Tuning a minibinder against a Phocaeicola amidohydrolase-related protein

The target is an amidohydrolase-related domain-containing protein from Phocaeicola. Its site combines helices, which carry both hydrophobic and charged side chains, with neighbouring strands and loops.

Target sequence: MPTQDAVYQNIRYHGKKEGVPVVDDNGRVLSEVVRVMEICAEANIIFATGHSSSEESITLARKAREVGVRKCVVTHANSGIWKMTHDQIKRCIDLGAWMEYSYITNLWGPGTGLPDFERMSDKEFADFARIAPQRSIITTDLGQVGMPHPVDGMRRCILALLENGLAQKQVDFMVRSNPAQLVGLSVSE

Starting binder sequence: SSSRRYLFELLLGISENLAFANDNYREEFRELAEFFIEVFNLDISEEELEETLEEIYEVFDYERENR

Predicted complex (target, then binder):
């Protein structure tokens, strides 16, 4: 199944793993990571940057392009944890990367299952999403105890984007067309 | 119809984000389908909705059985 195969591929071929470096002391992408990129390029599957800093993500995106990865996804690009600027996002897009924005950033915070994180406003989230809807996807990253149900999160995310000025077609790219393209499925116009 | 196929594609995209859906996944897909019909103003009959939901259930059940 295309859906099952895509999930498996994402699990196997992430760039940054927690606590494992991706660059050497000179800022060059580690040879092990380059080998993962080569596999992703050959198989035309997703290479995800993972929980990388803003500068690490740009470095990974640049190298992924050089290797021939067509499906480099910058994980949680809207997260205030990494403080990726809009200009840095545009740089990754210019390098051919796809942006993943997670709505969990608008749902966490005091009184939730993730109380230590600062909540992003819906306007701020929409400002990230409108940069390049045609090169972006939306996730919720929900399922943890004390957090909203994933279905409620997705509905709220879509409404937040529409209420903050994104067109229906822009949202369609991020929840239908772009995800399908990344996992190798054809979609109707 | 094109609206039916469009709705199916929306639900399929979301199924990628529901990798660990619980036993209530059928209710979840119905709620999302009704939401998409309203928000995207889709022309979907009750019969088309039920057919679309049955198709997505088959895909999702296959994925769960083969994980």
């Amino acid at each position: 199944m295309p859906t099952q195969d895509a999930v498996y591929q994402n699990i196997r071929y992430h760039g940054k793993k927690e606590g494992v470096p991706v660059v050497d002391d000179n800022g060059r992408v580690l040879s092990e990571v380059v080998r993962v990129m080569e596999i992703c390029a050959e198989a035309n599957i997703i290479f995800a940057t993972g929980h990388s800093s803003s500068e690490e993500s740009i470095t990974l995106a640049r190298k992924a392009r050089e290797v021939g990865v067509r499906k480099c996804v910058v994980t949680h690009a809207n997260s205030g944890i990494w403080k990726m600027t809009h200009d840095q996002i545009k740089r990754c897009i210019d390098l051919g990367a796809w942006m993943e924005y997670s709505y969990i950033t608008n749902l966490w915070g005091p009184g939730t299952g993730l109380p230590d994180f600062e909540r992003m406003s819906d306007k701020e989230f929409a400002d990230f999403a409108r940069i390049a809807p045609q090169r972006s996807i939306i996730t919720t990253d929900l399922g943890q105890v004390g957090m909203p149900h994933p279905v409620d999160g997705m509905r709220r995310c879509i409404l937040a984007l529409l209420e903050n000025g994104l067109a229906q077609k822009q949202v369609d790219f991020m929840v239908r067309s772009n995800p399908a393209q990344l996992v190798g499925l054809s979609v109707s116009e | 119809s094109s609206s039916r196929r469009y709705l199916f594609e929306l639900l399929l995209g979301i199924s990628e984000n529901l990798a660990f859906a619980n036993d209530n996944y059928r209710e979840e897909f119905r709620e999302l389908a009704e939401f998409f019909i309203e928000v995207f103003n889709l022309d979907i009959s009750e019969e088309e909705l039920e057919e679309t939901l049955e198709e997505i259930y088959e895909v999702f059940d296959y994925e769960r059985e083969n994980r």

The binder has three helices and 67 residues, so any higher residue number belongs to the target. Initially its first helix lies against the target's Asp172 and Arg176, and its second against His149, Val151, Arg155 and Ile158. All structures and binding outcomes here are computer predictions, not measurements. Each round edits the parent sequence, meaning the best design so far.

Is Leu10Tyr harmful or helpful to the complex with the target? Very helpful, by prediction, and it enters the parent sequence. In the first helix, leucine touches only the target's Arg176. Tyrosine keeps that contact, reaches Val175 and hydrogen bonds to Asp172, which the binder's Tyr6 releases as the pose shifts. A ring with a polar tip plausibly suits this mixed surface.

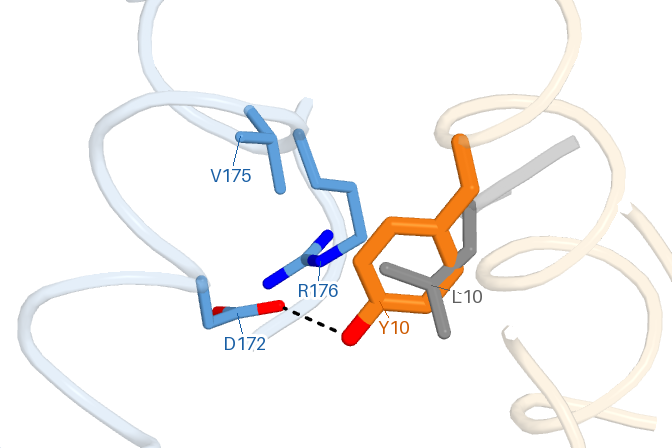
Leu10Tyr, with the old side chain gray, the new one orange, and the target's Asp172, Val175 and Arg176 blue. Only one of the repeated predictions is pictured each time, with dashes for its possible hydrogen bonds; the text goes by what most predictions agree on, which may be fewer bonds.

Are Ala21Val and Glu28Thr together harmful or helpful? Very harmful, the prediction suggests, so both are dropped. Loop position 21 touches the target's Pro150 either way. In the second helix, threonine retains Val151 but loses glutamate's hydrogen bond and packing with His149. That loss may matter, though the pairing prevents blaming either edit alone.

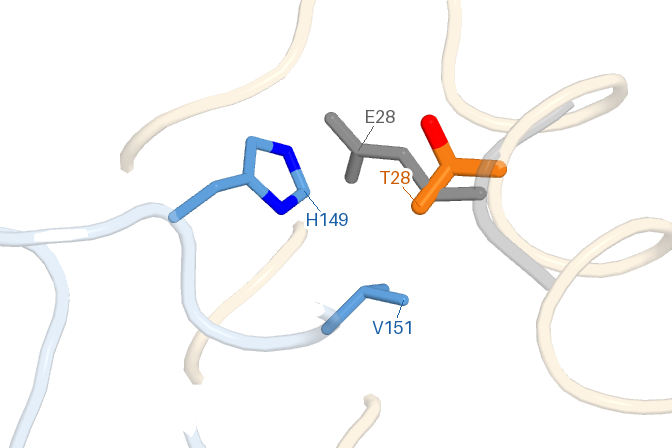
Glu28Thr beside the target's His149 and Val151.

How would you characterise the impact of Leu32Phe on the bound state? The modelled bound state is greatly destabilised, and leucine stays. From the second helix, leucine rests against the target's Val151 and Met154. Phenylalanine yields no reliable placement, so crowding by its larger ring is only a guess.

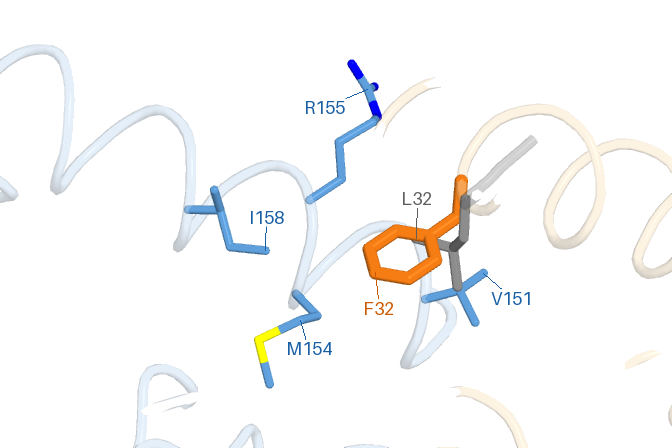
Leu32Phe with the target's Val151, Met154, Arg155 and Ile158.

Is Phe36Tyr harmful or helpful to the complex? Helpful, as computed, and it is carried forward. Both rings lean from the second helix onto the target's Ile158. The added hydroxyl could form hydrogen bonds, but the contacts at this stage do not explain the gain.

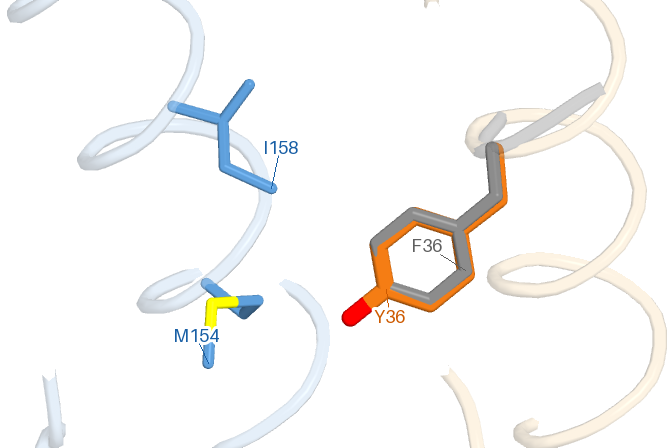
Phe36Tyr near the target's Met154 and Ile158.

Is Tyr6Thr harmful or helpful? Apparently very harmful to predicted binding, so tyrosine remains. Either residue touches the target's Arg176 from the first helix. A broad ring may cover arginine better than a small branched side chain, but the contact partner is unchanged and the cause remains uncertain.

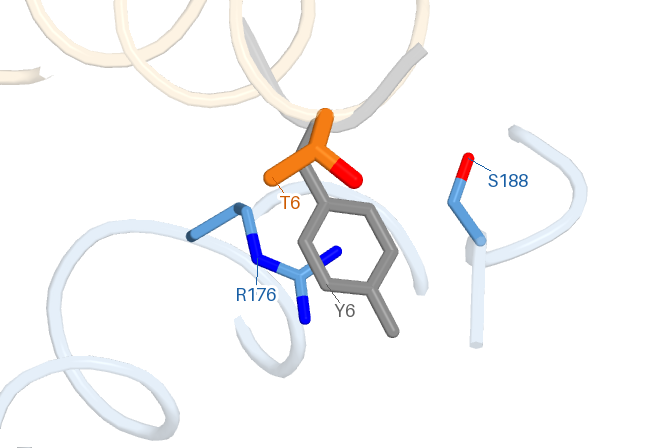
Tyr6Thr beside the target's Arg176 and Ser188.

What does Tyr10Leu do to the bound state? It is predicted to destabilise it greatly, and the parent sequence stands. Returning to leucine preserves contact with the target's Arg176 but gives up Val175 and the hydrogen bond to Asp172. The binder's Tyr6 recovers its own bond to Asp172, seemingly without making up the difference.

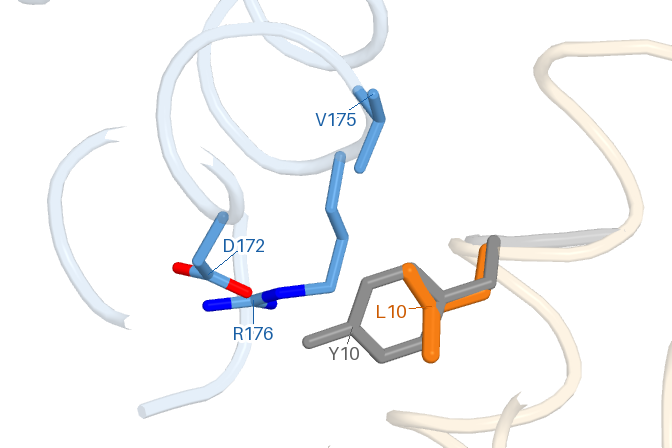
Tyr10Leu with the target's Asp172, Val175 and Arg176.

Does Asn17Glu harm or help the complex with the target? It helps the modelled complex and joins the parent sequence. Asparagine, in the first helix, bonds to the backbone of the target's Leu142 and touches Pro150. Glutamate instead lies against Thr139 and Thr140, hydrogen bonding to both the backbone and side chain of Thr140. Its extra length probably brings the carboxylate within reach of those donors.

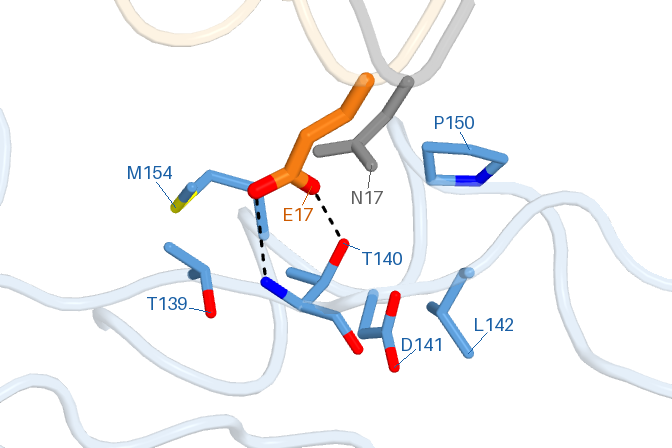
Asn17Glu among the target's Thr139, Thr140, Leu142 and Pro150.

Is Glu9Asp harmful or helpful? Very harmful, going by the prediction, and it is discarded. Both acids form a salt bridge from the first helix to the target's Arg176, but the shorter aspartate misses Ala180. The pose shifts, and the binder's Tyr36 loses the hydrogen bonds it has by now acquired with Asp172 and Arg176, while Tyr10 regains one to Asp172. Holding the bridge with a shorter arm may pull the neighbours out of position.

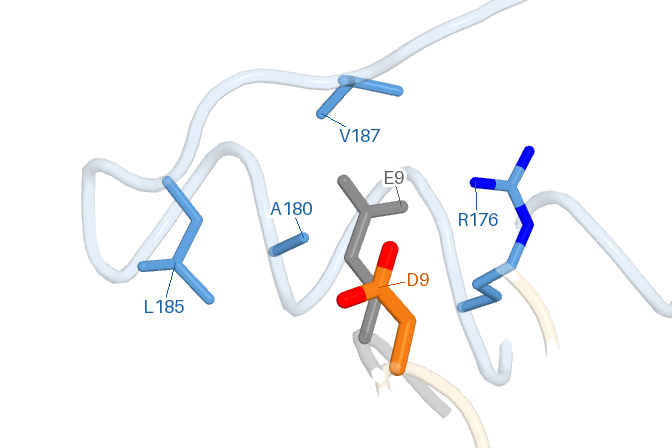
Glu9Asp near the target's Arg176 and Ala180.

How would you characterise the impact of Leu32Tyr? The computed bound state is destabilised, so leucine is retained. Tyrosine meets the same target residues, Val151 and Met154, but the binder moves. Its Glu28 loses the hydrogen bond to His149, and its Tyr36 those to Asp172 and Arg176. Together with the phenylalanine result, this suggests too little room for a ring.

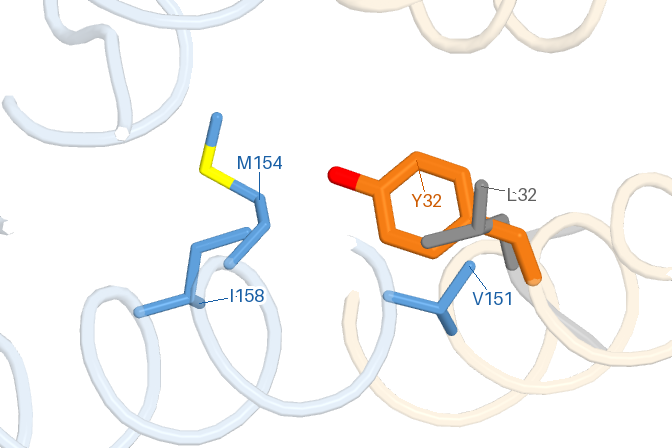
Leu32Tyr with the target's Val151, Met154 and Ile158.

Is Phe8Val harmful or helpful to the complex? Harmful, by prediction, and it is left behind. This first-helix phenylalanine has no consistent target partner, whereas valine touches Val187, and the binder's Asn22 gains a hydrogen bond to His149. These added contacts do not account for the decline.

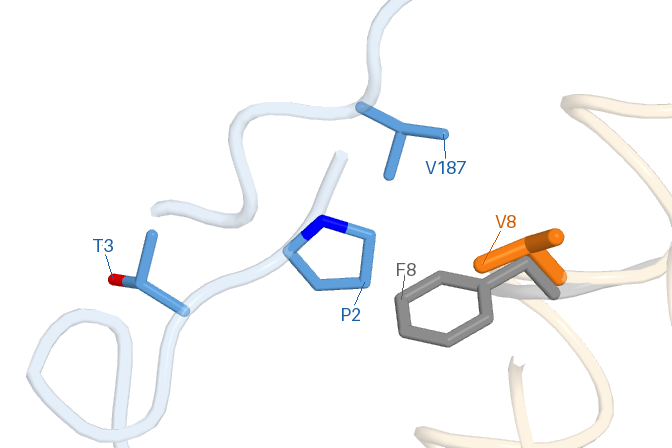
Phe8Val near the target's Pro2, Thr3 and Val187.

Is Glu17Tyr harmful or helpful? Very harmful, it appears from the modelling, so glutamate stays. The ring lies against the target's Thr139, Asp141 and Pro150 in a shifted pose, but the hydrogen bonds to Thr140 disappear. Packing seems a poor substitute for that polar anchor.

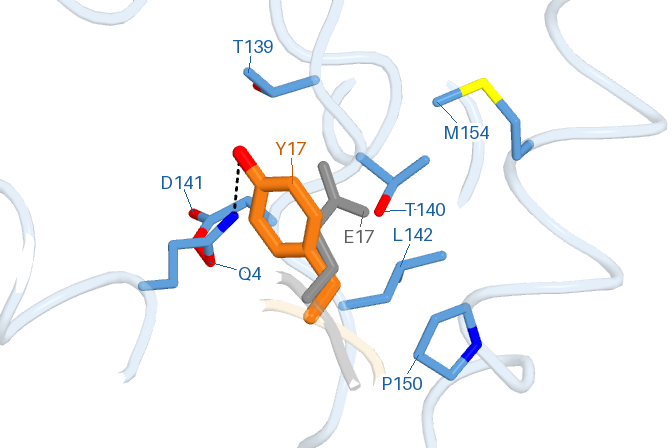
Glu17Tyr among the target's Thr139, Thr140, Asp141 and Pro150.

How does Glu17Lys affect the bound state? The predicted bound state is greatly destabilised, and the edit is rejected. Lysine forms a salt bridge with the target's Asp141 and touches Pro150, yet abandons Thr140. The pose changes, and the binder's Tyr36 loses its bonds to Asp172 and Arg176. Matching a nearby charge apparently cannot repay those losses.

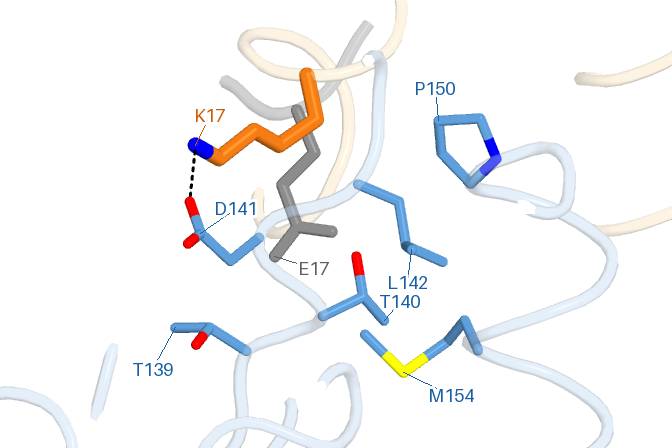
Glu17Lys beside the target's Thr140, Asp141 and Pro150.

Is Glu17Arg harmful or helpful to the complex with the target? Harmful, as modelled, leaving the parent sequence unchanged. The binder shifts, and arginine keeps only the contact with the target's Thr139. Tyrosine, lysine and arginine all forfeit the bonds to Thr140, which points to a need for a well-placed hydrogen bond acceptor.

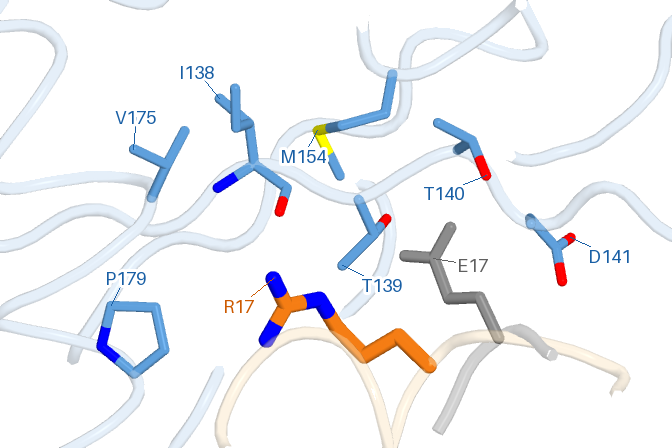
Glu17Arg with the target's Thr139, Thr140 and Asp141.

Are Ser2Arg and Gly13His together harmful or helpful? Helpful, the prediction suggests, and both first-helix edits are kept. Serine only grazes the target's Glu189, and arginine finds no lasting partner. Where glycine has no regular contact, histidine bonds to the backbone of Ile138 and rests against Val175 and Pro179. The binder's Glu16 also meets the target's Asn10. The new contacts centre on histidine, but neither edit is tested alone, so the credit stays with the pair.

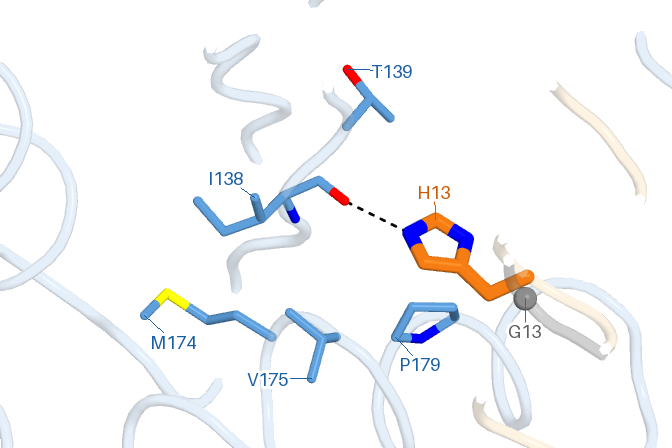
Gly13His among the target's Ile138, Val175 and Pro179.

How would you characterise the impact of Glu31Arg on the bound state? It is destabilised in the prediction, and glutamate remains. Both residues touch the target's Val151 from the second helix. Arginine adds a salt bridge to Asp152 but brings its positive charge close to Arg155, while the binder's Ala21 and Tyr25 lose contact with Gly143 and His149, respectively. Repulsion and looser loop packing may outweigh the bridge.

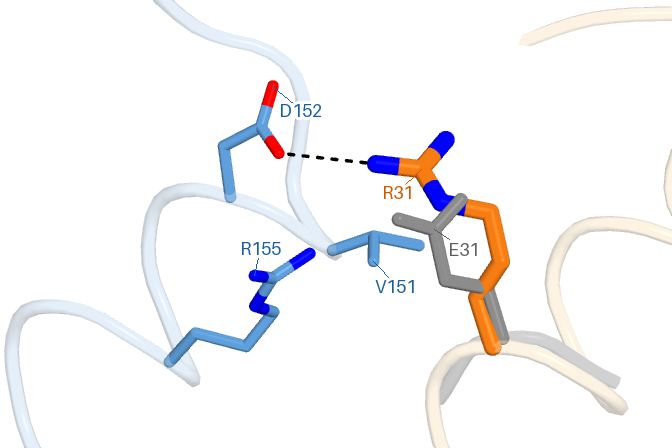
Glu31Arg beside the target's Val151, Asp152 and Arg155.

Does Glu28Gln harm or help the complex? It is predicted to harm it and is not adopted. Glutamine preserves the hydrogen bond to the target's His149 and the packing with His149 and Val151. Farther away, the binder's Glu16 loses contact with the target's Asn10, and Glu17 loses a bond to the Asp141 backbone. A charged acceptor may suit His149 better, though the local contacts do not settle this.

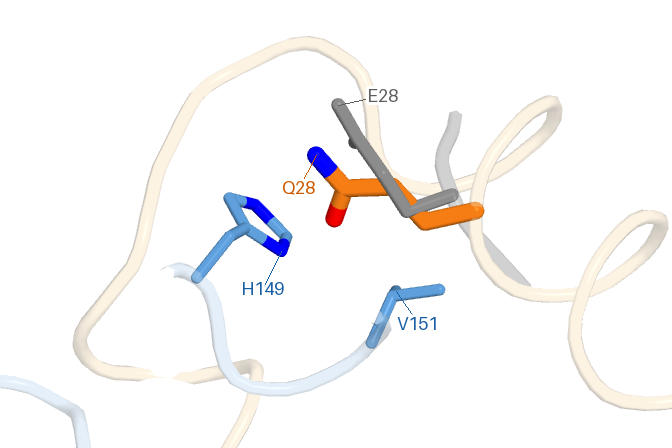
Glu28Gln with the target's His149 and Val151.

The best design overall carries Ser2Arg, Leu10Tyr, Gly13His, Asn17Glu and Phe36Tyr. It is predicted to bind far better than the starting design, with a confidently modelled interface.

Final binder sequence: SRSRRYLFEYLLHISEELAFANDNYREEFRELAEFYIEVFNLDISEEELEETLEEIYEVFDYERENR

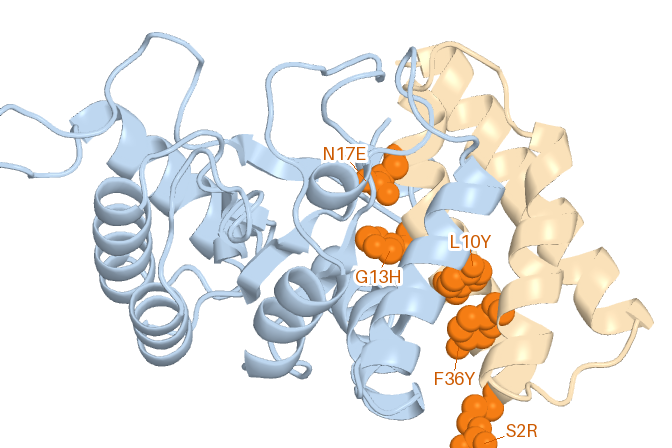
The whole final complex, with the target pale blue, the binder pale orange and the side chains that differ from the start as orange spheres.

What, then, does this target want from a binder? Along the first helix, the predictions favour tyrosines at positions 6 and 10 and a full-length glutamate at 9, all gathered around the target's Arg176. They favour glutamate at 17 to bond with Thr140, despite the nearby negative charge of Asp141. Histidine at 13, reaching the Ile138 backbone, is supported in company with arginine at 2, and phenylalanine beats valine at 8 for unclear reasons.

Along the second helix, they favour glutamate at 28 against the target's His149, glutamate over arginine at 31, and a compact leucine at 32 against Val151 and Met154. Tyrosine at 36 ends up bonding to Asp172 and Arg176, while the binder's untested Phe35 and Phe40 cover the hydrophobic surface around Ile158. The predictions discourage smaller side chains around Arg176, rings at 32, positive charge at 17 or 31, and trading the Thr140 hydrogen bonds for extra packing or a salt bridge.